Side-chain preferences of an antibody Fv against E. coli acyl carrier protein

The target was acyl carrier protein from Escherichia coli: MVNREIVMDYILSCLQDLVENGVEIKPDSDLVNDLGLESIKVMVLLMMLEDRFDISIPINILLDVKTPAQLMETLLPWLENK

The starting Fv was: VH: QVQLQESGPGLVAPSQSLSITCTVSGFPLIILSVNWVRQPPGKGLEWLGMISFGGNTGYNSALKSRLSISKDNSKSQVFLKMNSLHTDDTARYYCARRIAGKMDYWGQGTTLTVSS VL: DIVLTQSPASLSASVGETVTITCRASGNVGKYLAWYQQKQGKSPQLLVYSASNLGDGVPSRFSGSGSGTQYSLKINSLQPEDFGSYYCQHLNNSSATFGGGTKLEIK

The predicted pose of the binder on its target:
């Protein structure tokens, strides 16, 4: 079983690399509007997660993801099926 | 496999410039932020600077006026240049991959000696 | 700039003992603190990131803890291979800083 807290903590750690210093990063922060992630940074975030968890993430399952919490929830089935 | 390897001149005279190359393999530089760290003999680790995946740089404020970091994504190489060398710049120089709040892969380091 | 103060600067201990190394930050660094081990003549190796997460392949006898400005690395039941130097580190997206280091020597 994949630990939800480990996945969330890693997502937030990755976002620290991508978000402007001084911006607060919360599980409910909007990735684009609050955190300033444009499409290239989102792709980098996904590649960081694929590297950490040794998975391949189809981009289409992320179409409605707007927050770190939603990203975690969307990824959990993929992580558990590996 | 992720690997980093530093190469540099070994011995340089004072007032000259240092140029060290970090060659990265196993991961593209479009994801990888690379940091430079040095360690004088018998002393601790000192962060020098970094270049992000997008090409933005950051530098140790005490050394910023002498440092320049650049990269060539197509060659998987990151370059450290340091001007106006002093004998105090004698150290082992490392490059390291930075991802998700950690420096998880380090090169073996290359030694620079600054001596007349 | 964040300054990290490690203590002790050096520590002597015997195999089998448990030791704790501390890192104090000059300001709140949250979870953005890492620990590295460096053995004599080798490159540093990641032990802990995000204050408490072990790096890949790091033995479970290592643990990190802390928040705000106070952080600790604990090594349970020291092994011969654990002697060397330890560094804490704070990172943000454009900078990093290391603590002064702690040298762990055999008693």
């Amino acid at each position: 079983m994949v630990n939800r807290e480990i996945v969330m903590d890693y997502i937030l750690s990755c976002l620290q690399d991508l978000v402007e210093n001084g911006v607060e990063i919360k599980p409910d922060s909007d990735l684009v509007n609050d955190l300033g992630l444009e499409s290239i940074k989102v792709m980098v975030l996904l590649m960081m997660l694929e590297d950490r968890f040794d998975i391949s993430i189809p981009i289409n399952i992320l179409l409605d993801v707007k927050t770190p919490a939603q990203l975690m929830e969307t990824l959990l089935p993929w992580l558990e099926n590996k | 496999q992720v690997q980093l390897q530093e190469s540099g001149p070994g011995l340089v005279a004072p007032s000259q410039s240092l140029s060290i190359t970090c060659t990265v393999s196993g991961f593209p530089l479009i994801i990888l932020s690379v940091n430079w760290v040095r360690q004088p003999p018998g002393k601790g680790l000192e962060w020098l600077g970094m270049i992000s995946f997008g090409g933005n740089t950051g530098y140790n404020s005490a050394l910023k006026s002498r440092l320049s970091i650049s990269k060539d994504n197509s060659k998987s190489q990151v370059f450290l240049k340091m001007n106006s060398l002093h004998t105090d710049d004698t150290a082992r120089y490392y490059c390291a991959r930075r991802i998700a709040g950690k420096m998880d892969y380090w090169g073996q380091g290359t030694t620079l000696t600054v001596s007349s | 700039d964040i300054v990290l103060t490690q203590s002790p600067a050096s520590l002597s201990a015997s195999v089998g003992e448990t030791v704790t190394i501390t890192c104090r930050a000059s300001g709140n660094v949250g979870k953005y603190l890492a620990w590295y081990q460096q053995k004599q003549g080798k490159s540093p190796q990641l032990l802990v990131y995000s204050a408490s997460n072990l790096g890949d392949g790091v033995p479970s006898r290592f643990s990190g803890s802390g928040s705000g400005t106070q952080y600790s690395l604990k090594i349970n039941s020291l092994q011969p291979e654990d002697f060397g130097s330890y560094y804490c580190q704070h990172l943000n997206n454009s900078s990093a800083t290391f603590g002064g280091g702690t040298k762990l020597e055999i008693k």

Antibody residues carry the prefix H: (heavy) or L: (light) and are numbered sequentially along each chain, while target residues have no prefix. The structures and binding effects described here may be plausible, but all were computed and none was measured.

The site was mostly helical. On the stretch from Asp9 to Leu18, H:Ala100 sat against Tyr10, Ser13 and Cys14, while H:Arg98 and L:Lys31 formed salt bridges with Asp17 and Asp9, respectively. A second helical stretch offered Val44, Met47 and Met48 to hydrophobic heavy-chain residues, and Asp51 to H:Arg97. CDR-L3 hydrogen-bonded to the loop containing Val19 and Asn21. Each mutant was built from and compared with the template, meaning the best design up to that point.

L:Y32K, in CDR-L1, was predicted to be neutral. The tyrosine had rested against Gln16, and the lysine did too, so its long aliphatic stem apparently could stand in for the ring. The starting design remained the template.

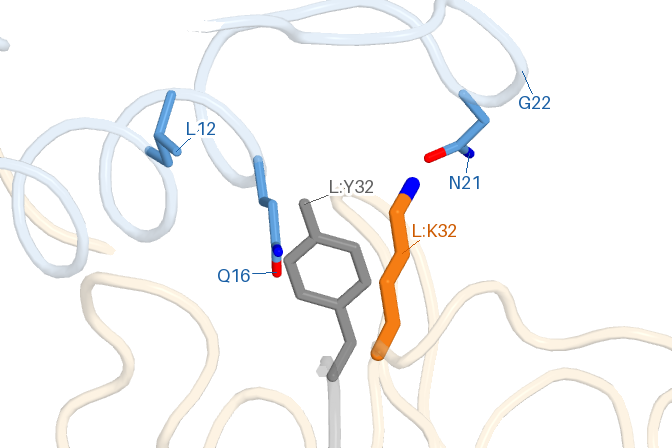
L:Y32K near Leu12, Gln16 and Asn21, with the old side chain in gray, the new one in orange and target residues in blue. Dashes in these pictures mark polar contacts in a single prediction; the text goes by what most predictions agree on, which may be fewer bonds.

H:A100S, in CDR-H3, greatly reduced predicted binding. The alanine had nestled against Tyr10, Ser13 and Cys14, with its backbone hydrogen-bonded to Asp17, whereas the mutant could not be placed reliably. Serine adds only a hydroxyl, but in a snug spot that group may cost both room and desolvation energy.

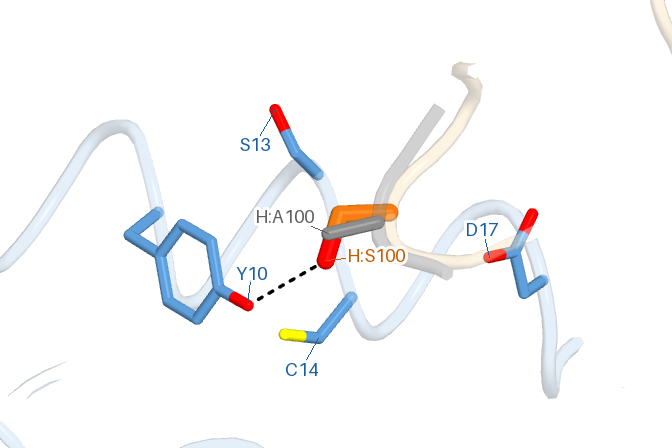
H:A100S with Tyr10, Ser13, Cys14 and Asp17.

H:I99V, one residue earlier, left predicted binding unchanged and was not kept. Both side chains lay against Met48. Valine preserves the beta branch of isoleucine with one carbon fewer, and that carbon seemed to contribute little.

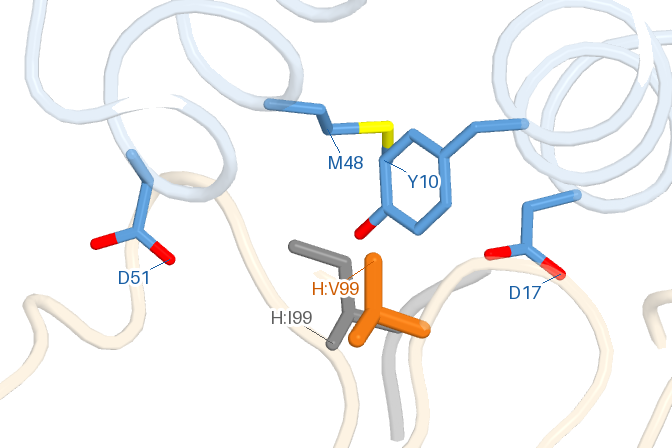
H:I99V with Tyr10, Asp17, Met48 and Asp51.

The pair H:F53I and L:Y32N had a strongly negative predicted effect. In the template, H:Phe53 of CDR-H2 covered Leu18 and Val44, and L:Tyr32 touched Gln16. No dependable binding mode emerged with both rings gone. Lost packing was a plausible cause, though the blame could not be divided between the edits.

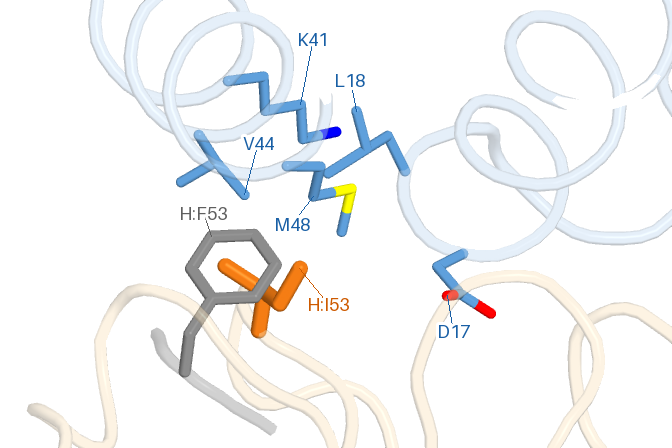
H:F53I with Leu18, Lys41, Val44 and Met48.

L:N93A together with L:S94T, in CDR-L3, was predicted to be deleterious. L:Asn93 had leaned on Asp17 and hydrogen-bonded to both Asn21 and the Val19 backbone. Alanine kept only the bond from its own backbone to Asn21, while threonine preserved the serine's bond to that residue. The contacts pointed toward the missing amide, but neither edit was tested alone.

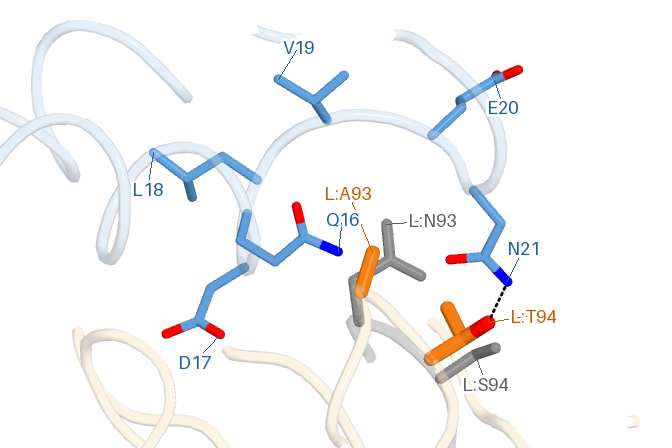
L:N93A and L:S94T beside the target segment from Gln16 to Asn21.

With H:F53Y, predicted binding was unchanged, and so was the template. Tyrosine covered Leu18 and Val44 as phenylalanine had, and H:Ile31 picked up a contact with Val44. This patch appeared to accept either ring, with no evident use for the hydroxyl.

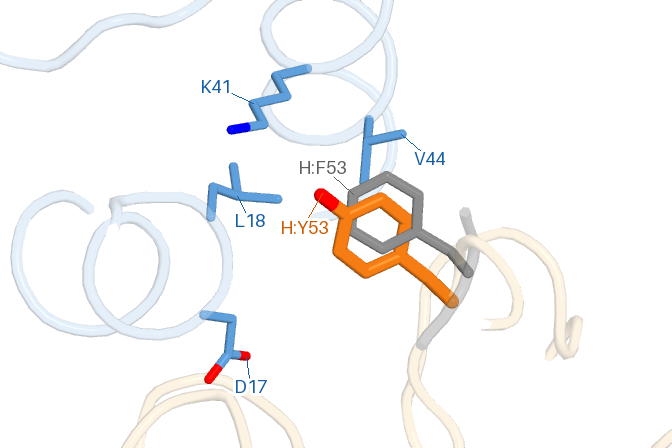
H:F53Y with Asp17, Leu18, Lys41 and Val44.

H:R98D, in CDR-H3, was predicted to be highly deleterious. The arginine had been salt-bridged to Asp17, and the mutant gave no trustworthy complex. Reversing the charge probably turned an attraction into a repulsion between carboxylates.

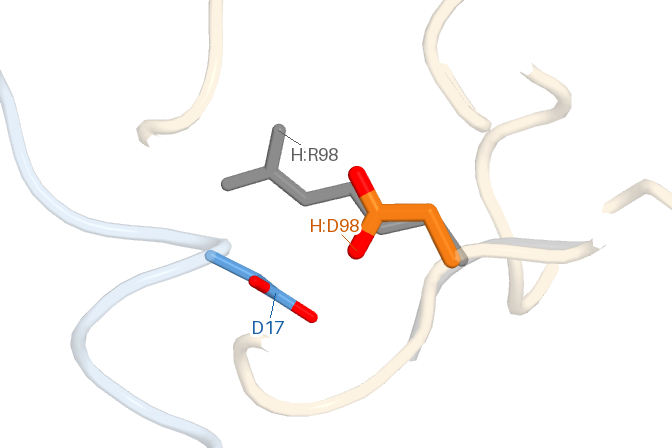
H:R98D and the target's Asp17.

L:N93G sharply reduced predicted binding. Glycine removed the side chain that had engaged Asp17, Val19 and Asn21, and the Fv's position became uncertain. This supported a role for the asparagine in holding the target loop, although added backbone flexibility may also have hurt.

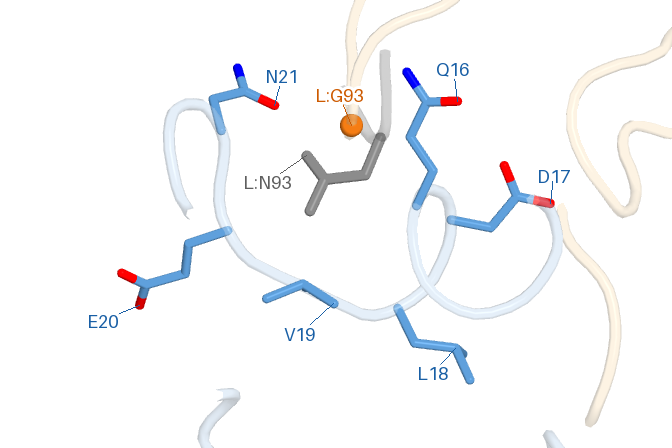
L:N93G with target residues including Asp17, Val19 and Asn21.

The predicted effect of the neighboring edit L:N92Y was negative. The asparagine had touched Asn21 and hydrogen-bonded to it, whereas the tyrosine lay against Gln16. L:Asn93 also changed, gaining packing with Asn21 but losing its Asp17 contact and its side-chain bonds to Val19 and Asn21. The bulky ring seemed to disturb a polar network extending beyond its own position.

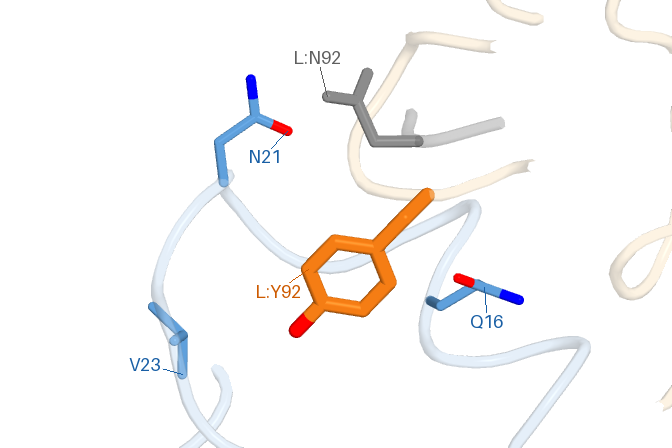
L:N92Y with Gln16, Asn21 and Val23.

L:Y32H was neutral in the prediction and was not adopted. Histidine maintained the tyrosine's packing against Gln16 and added a hydrogen bond to it. Such a bond can be worth little when it merely replaces one to water.

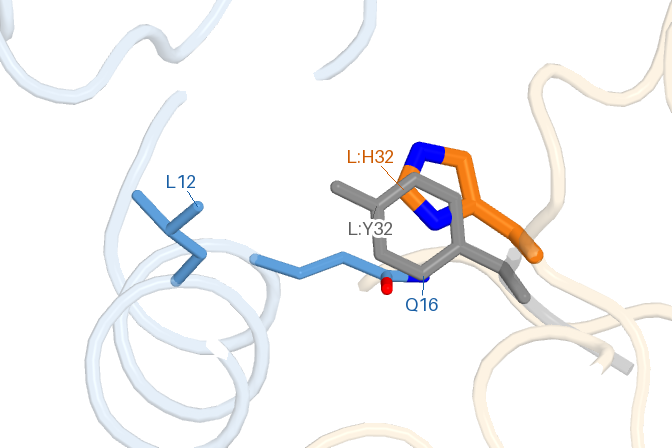
L:Y32H with Leu12 and Gln16.

H:K102I, in CDR-H3, left predicted binding unchanged, so the lysine stayed. Its hydrogen bond to Tyr10 disappeared in the mutant, and isoleucine found no lasting partner. Elsewhere, L:Tyr32 reached Ser13 and L:Tyr49 hydrogen-bonded to Arg52, but H:Asp104 came close to the similarly charged Asp51. Either the lysine's bond mattered little or the gains and losses canceled.

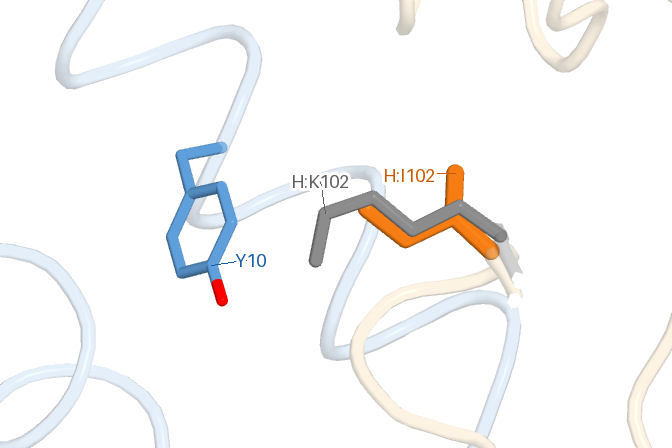
H:K102I and the target's Tyr10.

H:R98E had a large negative predicted effect. An acid again replaced the salt-bridge partner of Asp17, and no convincing arrangement was found. Glutamate's extra reach over aspartate brought no rescue, consistent with charge being the main problem.

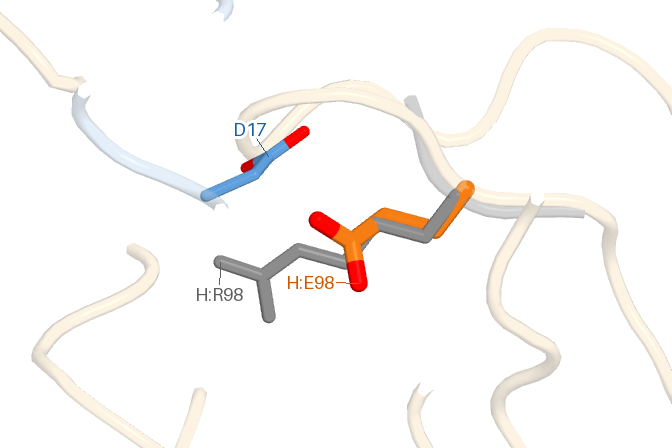
H:R98E near Asp17, with the mutant laid onto the template's pose.

Combining H:F53V with the framework edit L:Y49K greatly reduced predicted binding. One ring had covered Leu18 and Val44 and the other had met Tyr10, and the mutant's docking was too uncertain to interpret. Both mutants with a smaller, branched residue in place of H:Phe53 had now fared badly, but each carried a second edit that could have been responsible.

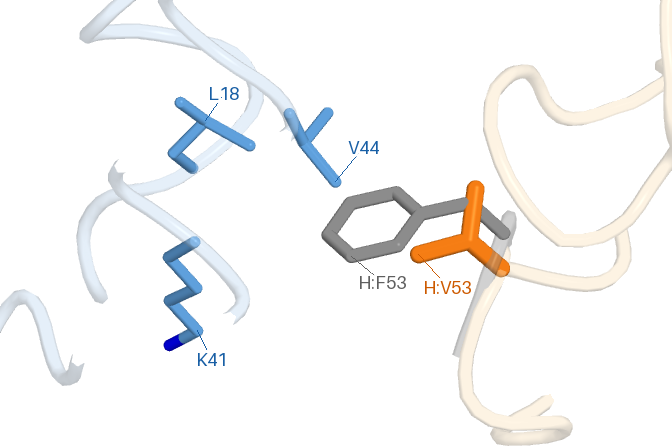
H:F53V near Leu18, Lys41 and Val44, superimposed on the template's pose.

H:L32F, in CDR-H1, was predicted to be beneficial. Leucine had made no persistent contact with the target, whereas phenylalanine reached Asp51, and H:Phe53 gained a contact with Met48. The larger ring probably filled spare room against the second helical stretch. This mutant became the template.

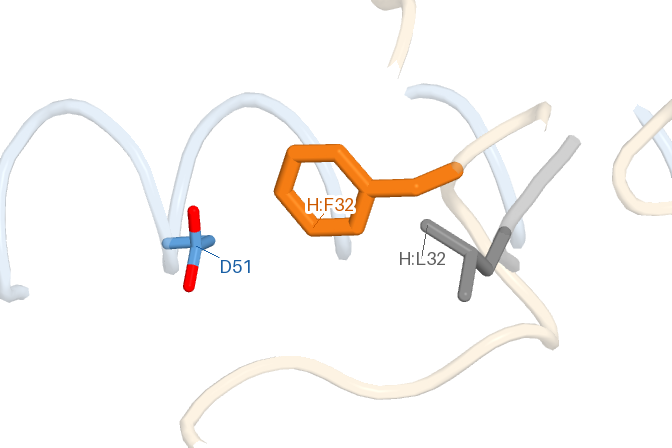
H:L32F and the target's Asp51.

On that template, H:I99L was predicted to be strongly deleterious. Leucine touched Met48 just as isoleucine had, so the contacts did not explain the result. Since valine had been tolerated earlier, beta branching may have mattered for the local fit or the shape of CDR-H3.

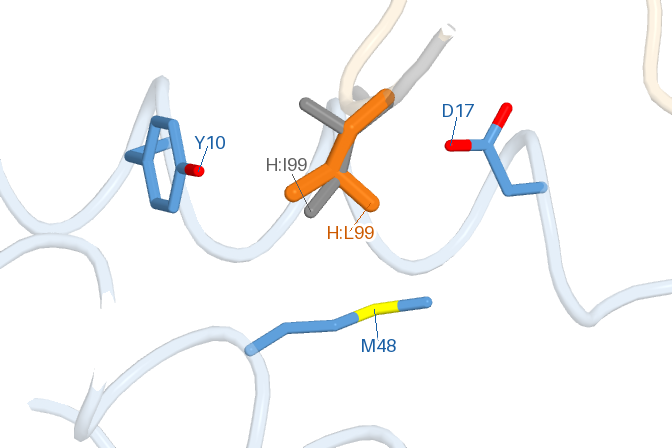
H:I99L with Tyr10, Asp17 and Met48.

With L:N93Y, predicted binding was greatly reduced. The asparagine had fitted against Asp17, Val19 and Asn21, but the tyrosine mutant had no well-defined placement. A large ring served no better than glycine, suggesting that the position depended on the amide's particular size and hydrogen-bond geometry.

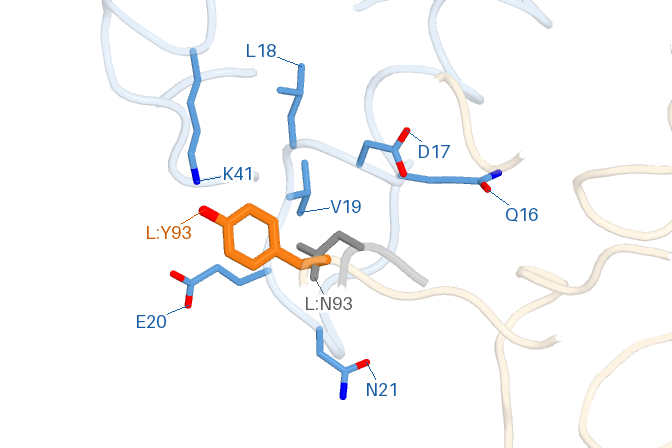
L:N93Y with the Gln16 to Asn21 segment and Lys41.

H:I99V combined with L:Y49W improved predicted binding. Valine retained the Met48 contact. L:Tyr49 had only grazed Tyr10 and Ser13 in this template, while tryptophan spread across Ile6, Asp9 and Tyr10. Hydrogen bonds appeared from L:Asn53 to Asp9 and from the H:Gly101 backbone to Asp17, and the H:Arg97 salt bridge to Asp51, which had lapsed, returned. In exchange, H:Phe53 left Met48, L:Ser50 lost its bond to Ser13, and L:Asn93 came off Asp17.

The broad indole was the likelier source of the gain, because H:I99V alone had been neutral, although that was on the earlier template. Both edits were carried forward.

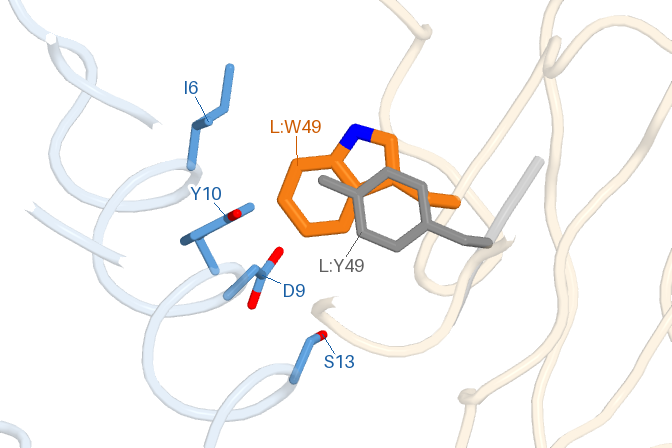
L:Y49W with Ile6, Asp9, Tyr10 and Ser13.

L:S94G had a positive predicted effect and joined the template. The serine's hydrogen bond to Asn21 was lost, and glycine only brushed Asp17. Elsewhere, H:Phe32 gained packing with Met48, and H:Arg98 and L:Leu91 closed against Asp17, which lost its bonds to the backbones of H:Ala100 and H:Gly101. Glycine may have let the loops settle more closely, an indirect effect that its own contacts could not establish.

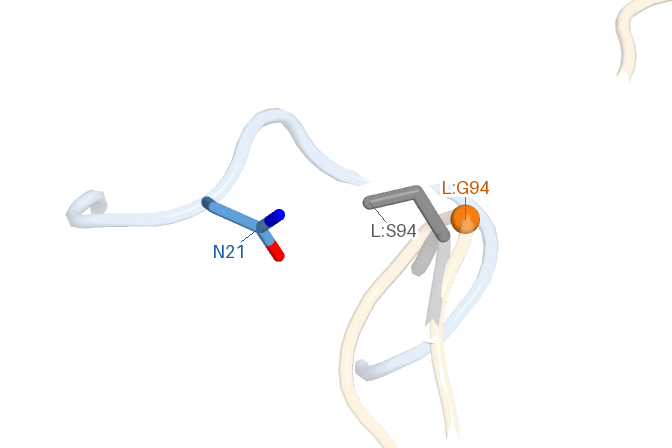
L:S94G and the target's Asn21.

The best design overall carried H:L32F, H:I99V, L:Y49W and L:S94G. Its predicted binding was greatly improved over the start, and its interface was modelled with confidence.

Its sequence was: VH: QVQLQESGPGLVAPSQSLSITCTVSGFPLIIFSVNWVRQPPGKGLEWLGMISFGGNTGYNSALKSRLSISKDNSKSQVFLKMNSLHTDDTARYYCARRVAGKMDYWGQGTTLTVSS VL: DIVLTQSPASLSASVGETVTITCRASGNVGKYLAWYQQKQGKSPQLLVWSASNLGDGVPSRFSGSGSGTQYSLKINSLQPEDFGSYYCQHLNNGSATFGGGTKLEIK

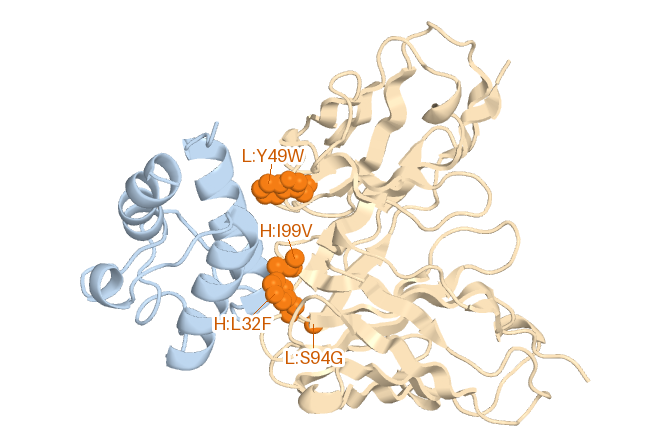
The final complex, with the target in pale blue, the Fv in pale orange and the side chains that differ from the start as orange spheres.

Taken together, the predictions favored a binder built around Asp17 and its neighbors. That meant a positive partner at H:Arg98, a small nonpolar H:Ala100 against Tyr10, Ser13 and Cys14, and compact amides in CDR-L3. In the final model, L:Asn93 held Asp17, Val19 and Asn21 while L:Asn92 hydrogen-bonded to Gln16, and glycine was preferred to serine at L:94. Salt bridges from H:Arg97 to Asp51 and L:Asp56 to Arg52 were also present, though neither was probed by an edit.

Around that center, the predictions favored aromatic coverage of the helices: phenylalanine at H:32 over Met48 and Asp51, phenylalanine or tyrosine at H:53 over Leu18 and Val44, and probably tryptophan at L:49 over Ile6, Asp9 and Tyr10. Isoleucine or valine suited H:99 against Met48, while L:32 and H:102 tolerated the single edits tried. The predictions argued against an acid at H:98, serine at H:100, leucine at H:99, tyrosine at L:92, and giving up the asparagine at L:93.